# Minibinder design against a Rhizophagus HMG box protein

The target is an HMG box domain-containing protein from Rhizophagus, possibly just one domain of it. Its site combines an arginine- and lysine-rich loop with neighbouring helices that carry aromatic, aliphatic and polar side chains.

Target sequence: MNININDINDDVDALNQEIANGPPLFPAPNIIPELITAQFTRRKCSRGKRRINGYGLFKLFIISQTSANSRVAINKVAGDLWNSATPDNKQEYINLCSQIN

Starting binder: MSEKEKIIKVLKEVIEEYDEDEDEAQRGIIAQDFLEAVLLKANTLEEAVKYLQSLLKKAENKEPDPLLNFQEEDYEDQAEVAEEFIKELKKALQ

A model of the two together, with the target as the first chain:
Amino acid sequence: MNININDINDDVDALNQEIANGPPLFPAPNIIPELITAQFTRRKCSRGKRRINGYGLFKLFIISQTSANSRVAINKVAGDLWNSATPDNKQEYINLCSQIN
Amino acid sequence: MSEKEKIIKVLKEVIEEYDEDEDEAQRGIIAQDFLEAVLLKANTLEEAVKYLQSLLKKAENKEPDPLLNFQEEDYEDQAEVAEEFIKELKKALQ
Repeated sequence: MNININDINDDVDALNQEIANGPPLFPAPNIIPELITAQFTRRKCSRGKRRINGYGLFKLFIISQTSANSRVAINKVAGDLWNSATPDNKQEYINLCSQIN
Repeated sequence: MSEKEKIIKVLKEVIEEYDEDEDEAQRGIIAQDFLEAVLLKANTLEEAVKYLQSLLKKAENKEPDPLLNFQEEDYEDQAEVAEEFIKELKKALQ
């Protein structure tokens, strides 16, 4: 199974459209901890996650809002949005990590 | 068992160890991302090791990867995940 950048670009475009049509990524929504816990508790450990960083939480929120199954596309989109976010916007997710951790 | 199935078996065991330790949640997230990228880039265990070695070098040098879009917050954990994946895949090659 091989991937090329053109296939990734199509997935990226679809993901950006889903994000634009969904709730805003900033400010951080109050329900992120519940959504993220559901993603991780699909395994047997039901306790909340520890030592997640702000970017990790941001990425999991994007995963929870979309139907995309390509982590490569999610990494491209989330990374670019995180890199363009203001320090204050990043801090919102970092502060939420302190509540979860 | 196909080569891809072997890669999945080996690397999912590492992911499960990360997921069982609540202090390792960030590495578990990174390991899931690495598993998908490995399966897209490699068809054999040897190719998986080579690709992960390139990811390890990028993480150690703080260089971006176009597939994984490394962020500065994650470089240390990315290097550790890559090292662990390489180690377990090399055991499977013996």

The binder's first helix and the loop after it face the basic loop. Its second helix crosses target Ile52, Leu60 and Arg71, while a later loop and the fourth helix lie near target Tyr55 and Trp82. However plausible, all structures and binding effects here are computed, not measured.

## The loop beside target Tyr55

The first variant changes binder asparagine 69 to glutamine and glutamine 71 to tyrosine, and predicted affinity decreases. Originally, Asn69 hydrogen-bonds to target Asp80 and the backbone of Asn75 and Lys76, while binder Gln71 rests against target Tyr55. The variant cannot be placed reliably, so its contacts are unknown.

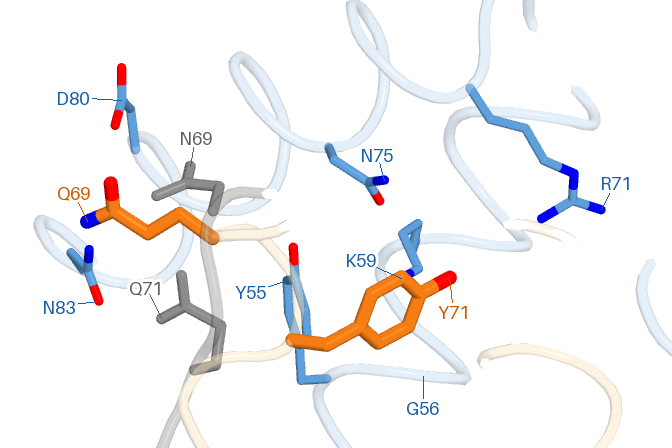
Asparagine 69 to glutamine and glutamine 71 to tyrosine, overlaid on the earlier pose near target Tyr55, Asn75 and Asp80, with old side chains gray, new ones orange and target residues blue. Dashes in these pictures mark polar contacts in a single prediction; the description keeps to bonds found in a majority of the models.

With glutamine 71 to leucine alone, the design is expected to be a weaker binder. Its position on the target is again uncertain, though losing a polar amide beside target Tyr55 may be the cost.

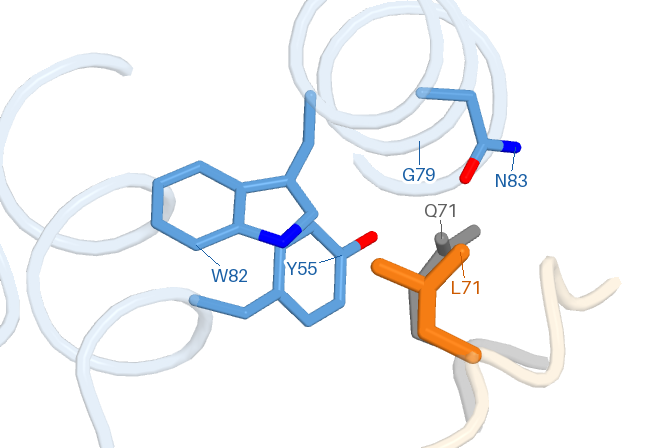
Glutamine 71 to leucine, with target Tyr55, Trp82 and Asn83.

Pairing asparagine 69 to glutamine with glutamine 71 to asparagine also decreases predicted affinity. Both residues remain amides, which hints that reach matters, but there is no dependable model of the complex to check. The starting design remains the running best.

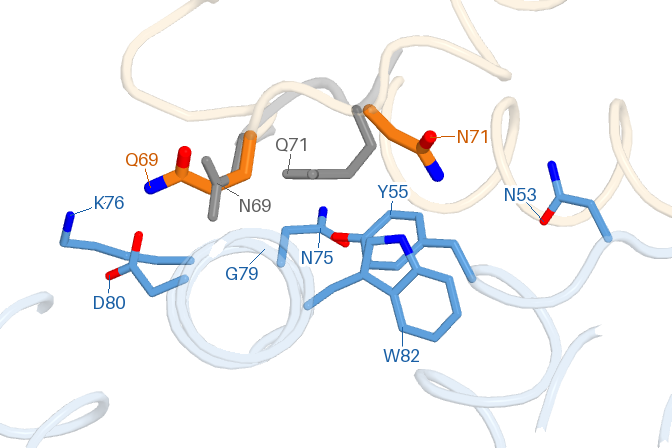
Asparagine 69 to glutamine and glutamine 71 to asparagine, near target Tyr55, Asn75 and Asp80.

## The basic loop and its surroundings

Mutating aspartate 19 to glutamate and alanine 25 to leucine increases predicted affinity. Position 19 trades a salt bridge with target Arg43 for packing and a backbone hydrogen bond with Arg42. Where binder Ala25 only grazes target Phe40, leucine reaches target Thr37 and Ile52, plausibly burying more nonpolar surface. Either mutation could be responsible, and both are carried forward.

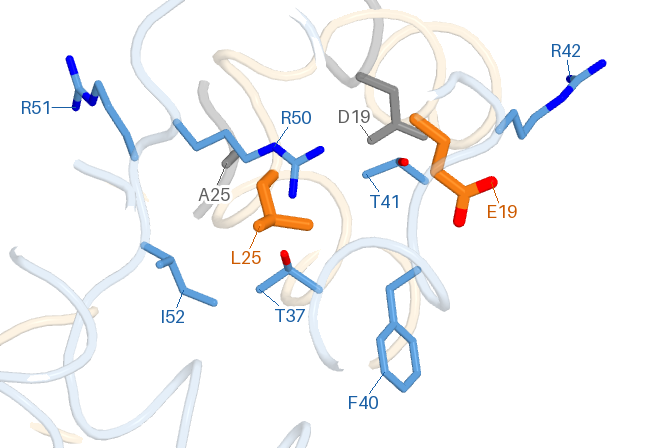
Alanine 25 to leucine and aspartate 19 to glutamate, with target Thr37, Phe40, Arg42 and Ile52.

A variant with leucine 40 to asparagine and glutamate 73 to aspartate is expected to be a weaker binder. Asn40 still meets target Ile3, but offers it a polar partner. Binder Asp73 stays against target Asn53 yet loses the hydrogen bond to Trp82, probably because it is shorter.

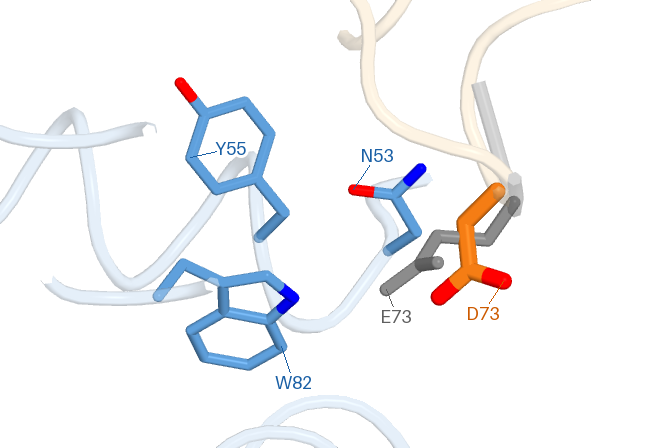
Glutamate 73 to aspartate, beside target Asn53, Tyr55 and Trp82.

Predicted affinity is essentially unchanged by glutamate 19 to aspartate, glutamate 22 to alanine and leucine 68 to glutamine. Position 19 lets go of target Arg42, and position 22 gives up target Cys45, Ser46 and Arg50, while position 68 stays peripheral. Those contacts seem dispensable here, unless the effects cancel. The mutations are not kept.

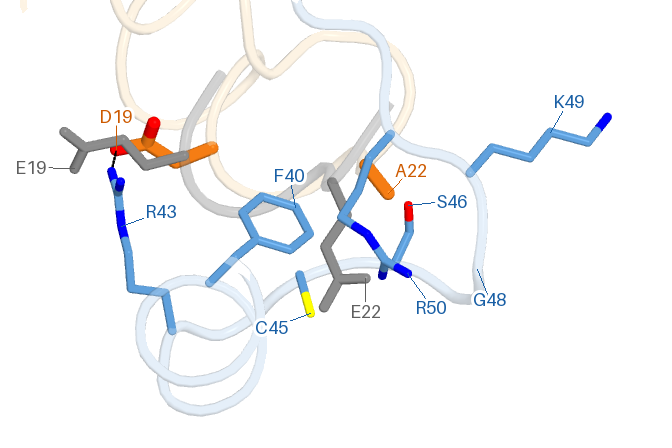
Glutamate 22 to alanine and glutamate 19 to aspartate, near target Arg43, Ser46 and Arg50.

Changing aspartate 23 to glycine increases predicted affinity greatly. The aspartate only skims target Gly48 through Arg51, whereas the glycine backbone hydrogen-bonds to target Arg47. Binder Asp21 also settles against target Lys44 and Ser46, although bonds to target Arg42 are lost. Glycine's conformational freedom may let the two loops fit together. This variant becomes the running best.

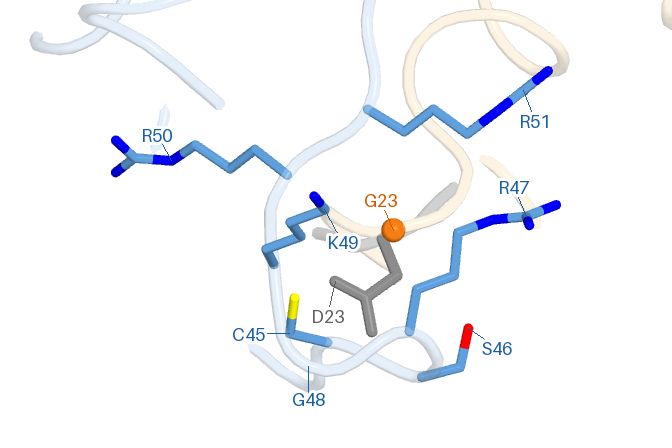
Aspartate 23 to glycine, alongside target Cys45 through Arg51.

With aspartate 21 to glutamate and glutamate 73 to lysine, predicted affinity decreases. Glu21 loses the aspartate's hydrogen bonds to target Ser46, and binder Lys73 no longer bonds to target Asn53 or Trp82. Added length at one position and reversed charge at the other are both possible causes.

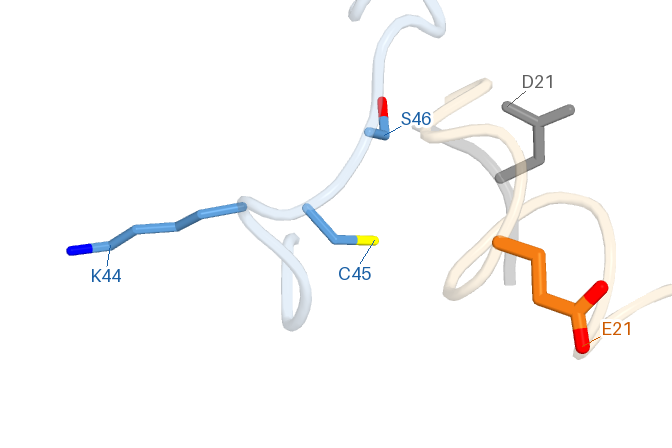
Aspartate 21 to glutamate, with target Lys44, Cys45 and Ser46.

## The surface around target Asn75 and Trp82

The variant carrying glutamine 71 to tyrosine is expected to be a much weaker binder. Both side chains lie against target Tyr55 and Trp82, so local contacts do not explain the drop. Farther away, binder Asp21 loses contacts with target Lys44 and Ser46, suggesting that the ring may alter how the binder sits.

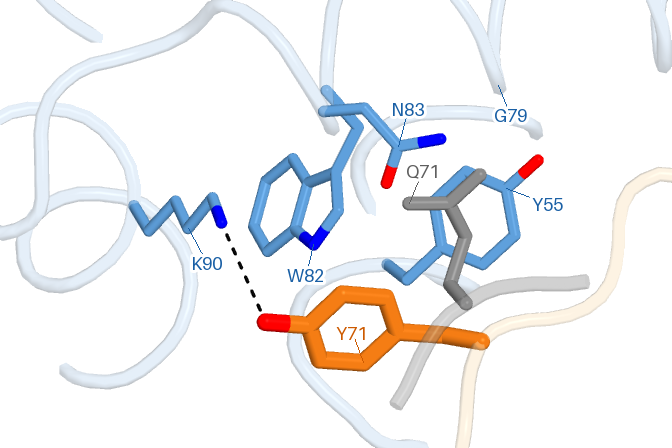
Glutamine 71 to tyrosine, among target Tyr55, Trp82 and Asn83.

Leucine 68 to phenylalanine decreases predicted affinity. Either residue merely brushes target Asn75, so the ring finds no new partner. Neighbouring binder Asn69 exchanges its hydrogen bond to the target Asn75 backbone for one to Asn83, which may be a poor trade.

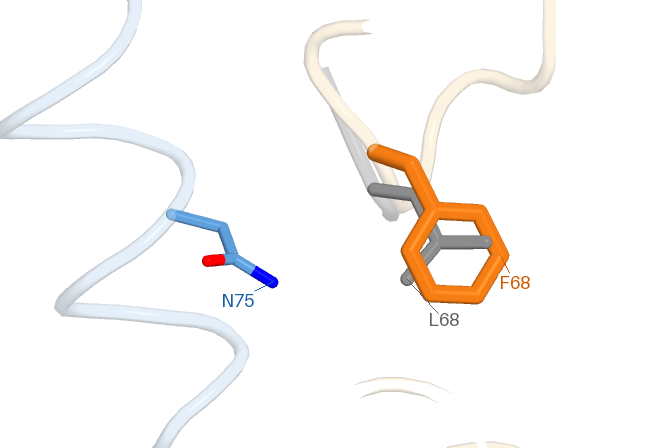
Leucine 68 to phenylalanine, next to target Asn75.

## The turn facing target Phe40 and Arg51

Predicted affinity decreases sharply with glycine 23 to aspartate, leucine 25 to valine and arginine 27 to lysine. Asp23 replaces the backbone hydrogen bond to target Arg47 with a salt bridge. Binder Val25 keeps target Phe40 but loses Arg50, and binder Lys27 no longer lies close to the target's arginines. The charge changes look helpful, so the loss of glycine or the smaller residue at 25 presumably outweighs them.

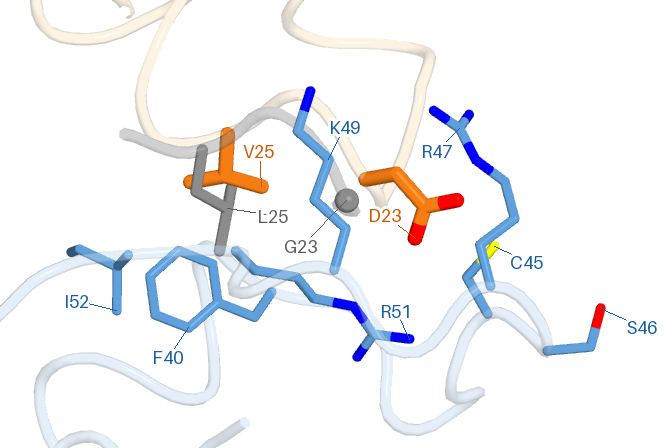
Glycine 23 to aspartate and leucine 25 to valine, near target Phe40, Arg47 and Ile52.

On its own, glycine 23 to glutamine is expected to give a weaker binder. The backbone bond to target Arg47 disappears, and glutamine makes only glancing contact with target Lys49 and Arg51. Since a neutral side chain and an acidic one both trail glycine, backbone freedom or space is a likelier explanation than charge alone.

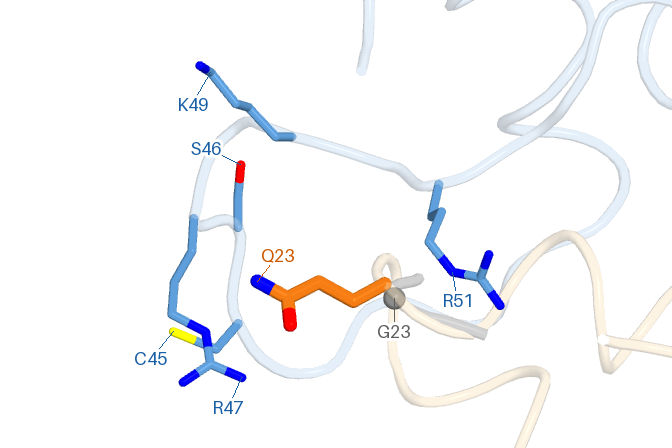
Glycine 23 to glutamine, with target Arg47, Lys49 and Arg51.

Combining glutamate 20 to tyrosine, leucine 25 to tyrosine and arginine 27 to glutamine brings a large decrease in predicted affinity. Tyr20 leans on target Arg43 and Lys44 but loses the backbone bond to the latter. Binder Tyr25 keeps target Phe40, leaves Arg50 and reaches Gln39, Ile52 and Leu60, while binder Gln27 has no lasting partner. The second helix loses contacts with target Asn53, Gly56 and Asn75, so the added bulk may unseat it.

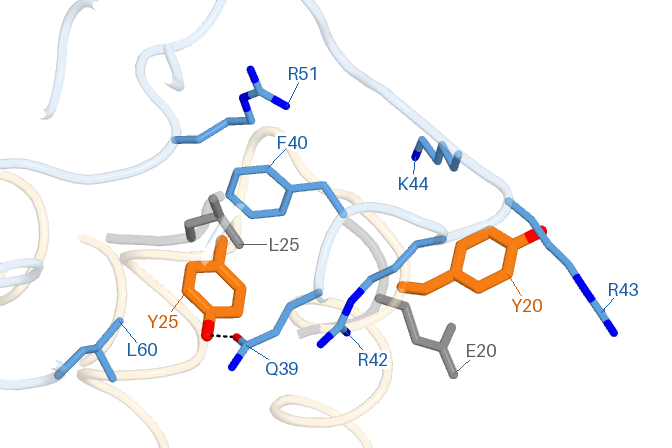
Leucine 25 to tyrosine and glutamate 20 to tyrosine, near target Gln39, Phe40, Arg43 and Lys44.

Glutamate 24 to tyrosine together with leucine 25 to aspartate is expected to make a weaker binder. Position 24 abandons its salt bridge with target Arg47 for target Ile36, Gln39, Phe40 and Leu60, and the binder shifts. Its Asp25 bonds to the target Arg51 backbone but leaves Phe40, a ring that probably suits leucine better than a carboxylate.

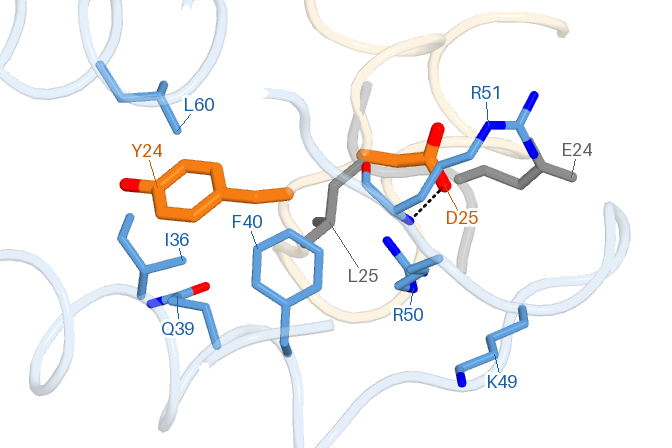
Glutamate 24 to tyrosine and leucine 25 to aspartate, with the old binder overlaid on the new pose near target Phe40, Arg50 and Arg51.

Predicted affinity increases with glutamate 22 to threonine, alanine 37 to leucine and glutamate 60 to lysine. The mutated residues' contacts do not explain why. Thr22 gives up a salt bridge with target Arg50 and backbone bonds with Lys44 and Arg51. Binder position 37 gains only a faint touch on target Val72, and position 60 stays off the interface.

The benefit may be indirect, as binder Glu20 and Asp21 now form salt bridges with target Arg43, and binder Glu19 meets target Phe40. All three mutations enter the running best.

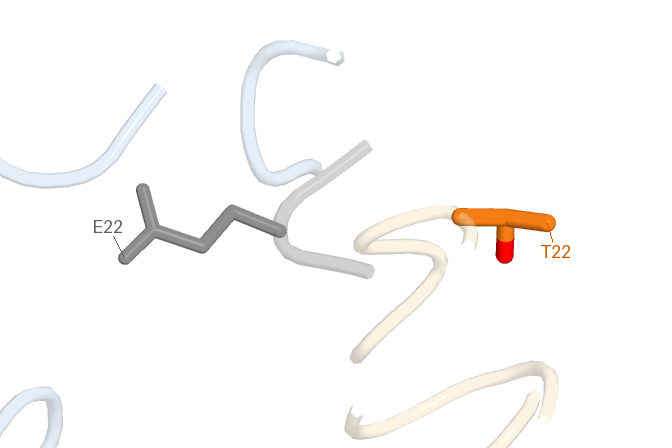
Glutamate 22 to threonine, with the old binder overlaid on the new pose and no target residue near enough to draw.

## Charged positions across the binder's face

After mutation of glutamate 73 to glutamine, the design is expected to be a much weaker binder. Glu73 now hardly reaches target Asn53, and glutamine adds only marginal contact with target Tyr55 and Trp82, so direct contacts explain little. Losing negative charge near a basic target may matter, as may the loss of binder Asp21's distant salt bridge with target Arg43.

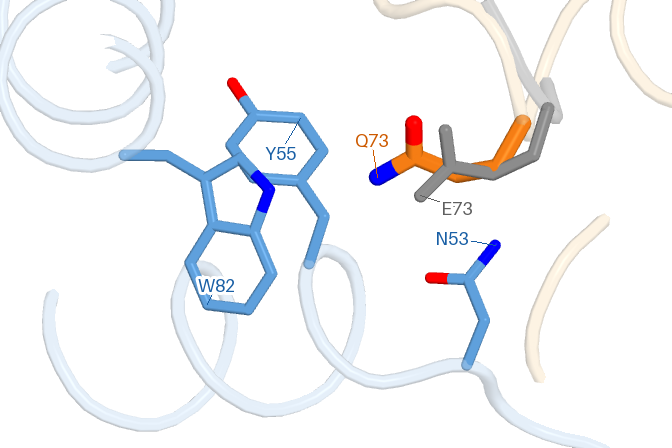
Glutamate 73 to glutamine, beside target Asn53, Tyr55 and Trp82.

Glutamate 19 to lysine plus leucine 68 to valine decreases predicted affinity steeply. Position 19 leaves target Phe40 and bonds through its backbone to target Arg43, which loses its salt bridge with binder Asp21. Position 68 remains at the fringe of target Asn75. A positive charge beside the basic loop is the likelier cause, though it is not tested alone.

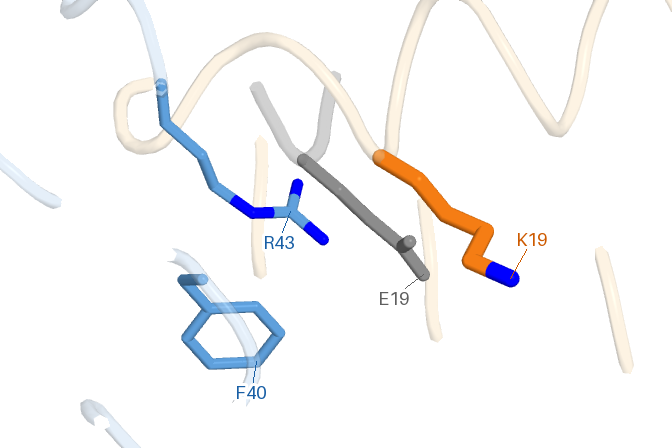
Glutamate 19 to lysine, with target Phe40 and Arg43.

A variant with aspartate 33 to serine, lysine 41 to methionine and asparagine 69 to arginine is expected to be a weaker binder. Ser33 offers a hydrogen bond to target Asn75 in place of salt bridges with Lys59 and Arg71. Binder Met41 loses a faint contact with the target's N-terminus. Binder Arg69 pairs with target Asp80, but drops the bonds to the Asn75 and Lys76 backbone and approaches that lysine's positive charge. The new pairings apparently do not repay the losses.

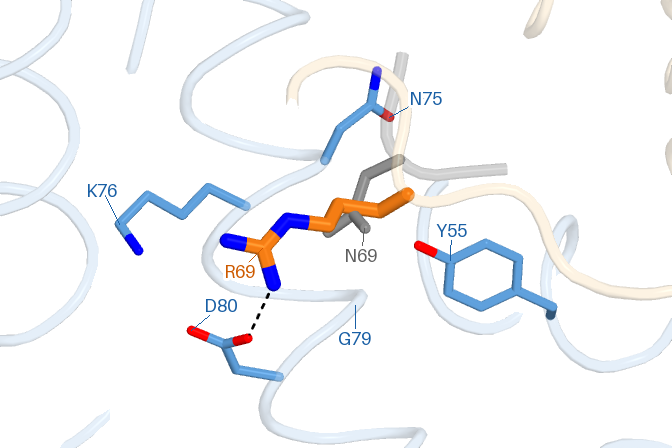
Asparagine 69 to arginine, near target Asn75, Lys76 and Asp80.

## The whole interface

The best design overall carries aspartate 19 to glutamate, glutamate 22 to threonine, aspartate 23 to glycine, alanine 25 to leucine, alanine 37 to leucine and glutamate 60 to lysine. It is expected to be a much stronger binder than the starting design, and its interface is modelled with confidence.

Final binder: MSEKEKIIKVLKEVIEEYEEDTGELQRGIIAQDFLELVLLKANTLEEAVKYLQSLLKKAKNKEPDPLLNFQEEDYEDQAEVAEEFIKELKKALQ

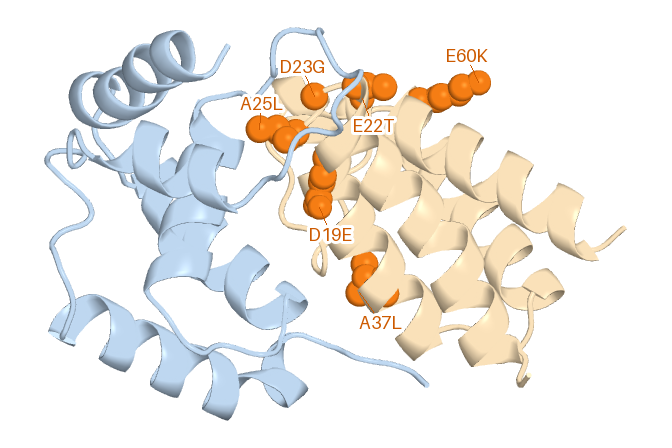
The final complex, with the target pale blue, the binder pale orange and side chains that differ from the start as orange spheres.

The predictions favor an acidic binder face. Binder Glu16, Glu20 and Asp21 pair with target Arg43, binder Glu24 and Asp77 with target Arg51, and binder Asp33 with target Lys59 and Arg71. Aliphatic side chains cover the nonpolar patches, with binder Leu25 on target Phe40 and Ile52, binder Ile29 on target Ile52 and Leu60, and binder Leu40 and Leu67 on target Ile3.

Single mutations give the clearest support for glycine at binder position 23, glutamine at 71 and glutamate at 73. Asparagine at 69 also appears to suit the target's backbone, although it is only changed in combination. The predictions argue against adding a side chain at 23, leucine at 71, or aromatic rings at 68 and 71. More tentatively, they disfavor lysine at 19 or 73, tyrosines around the turn, and removing the acid at 33.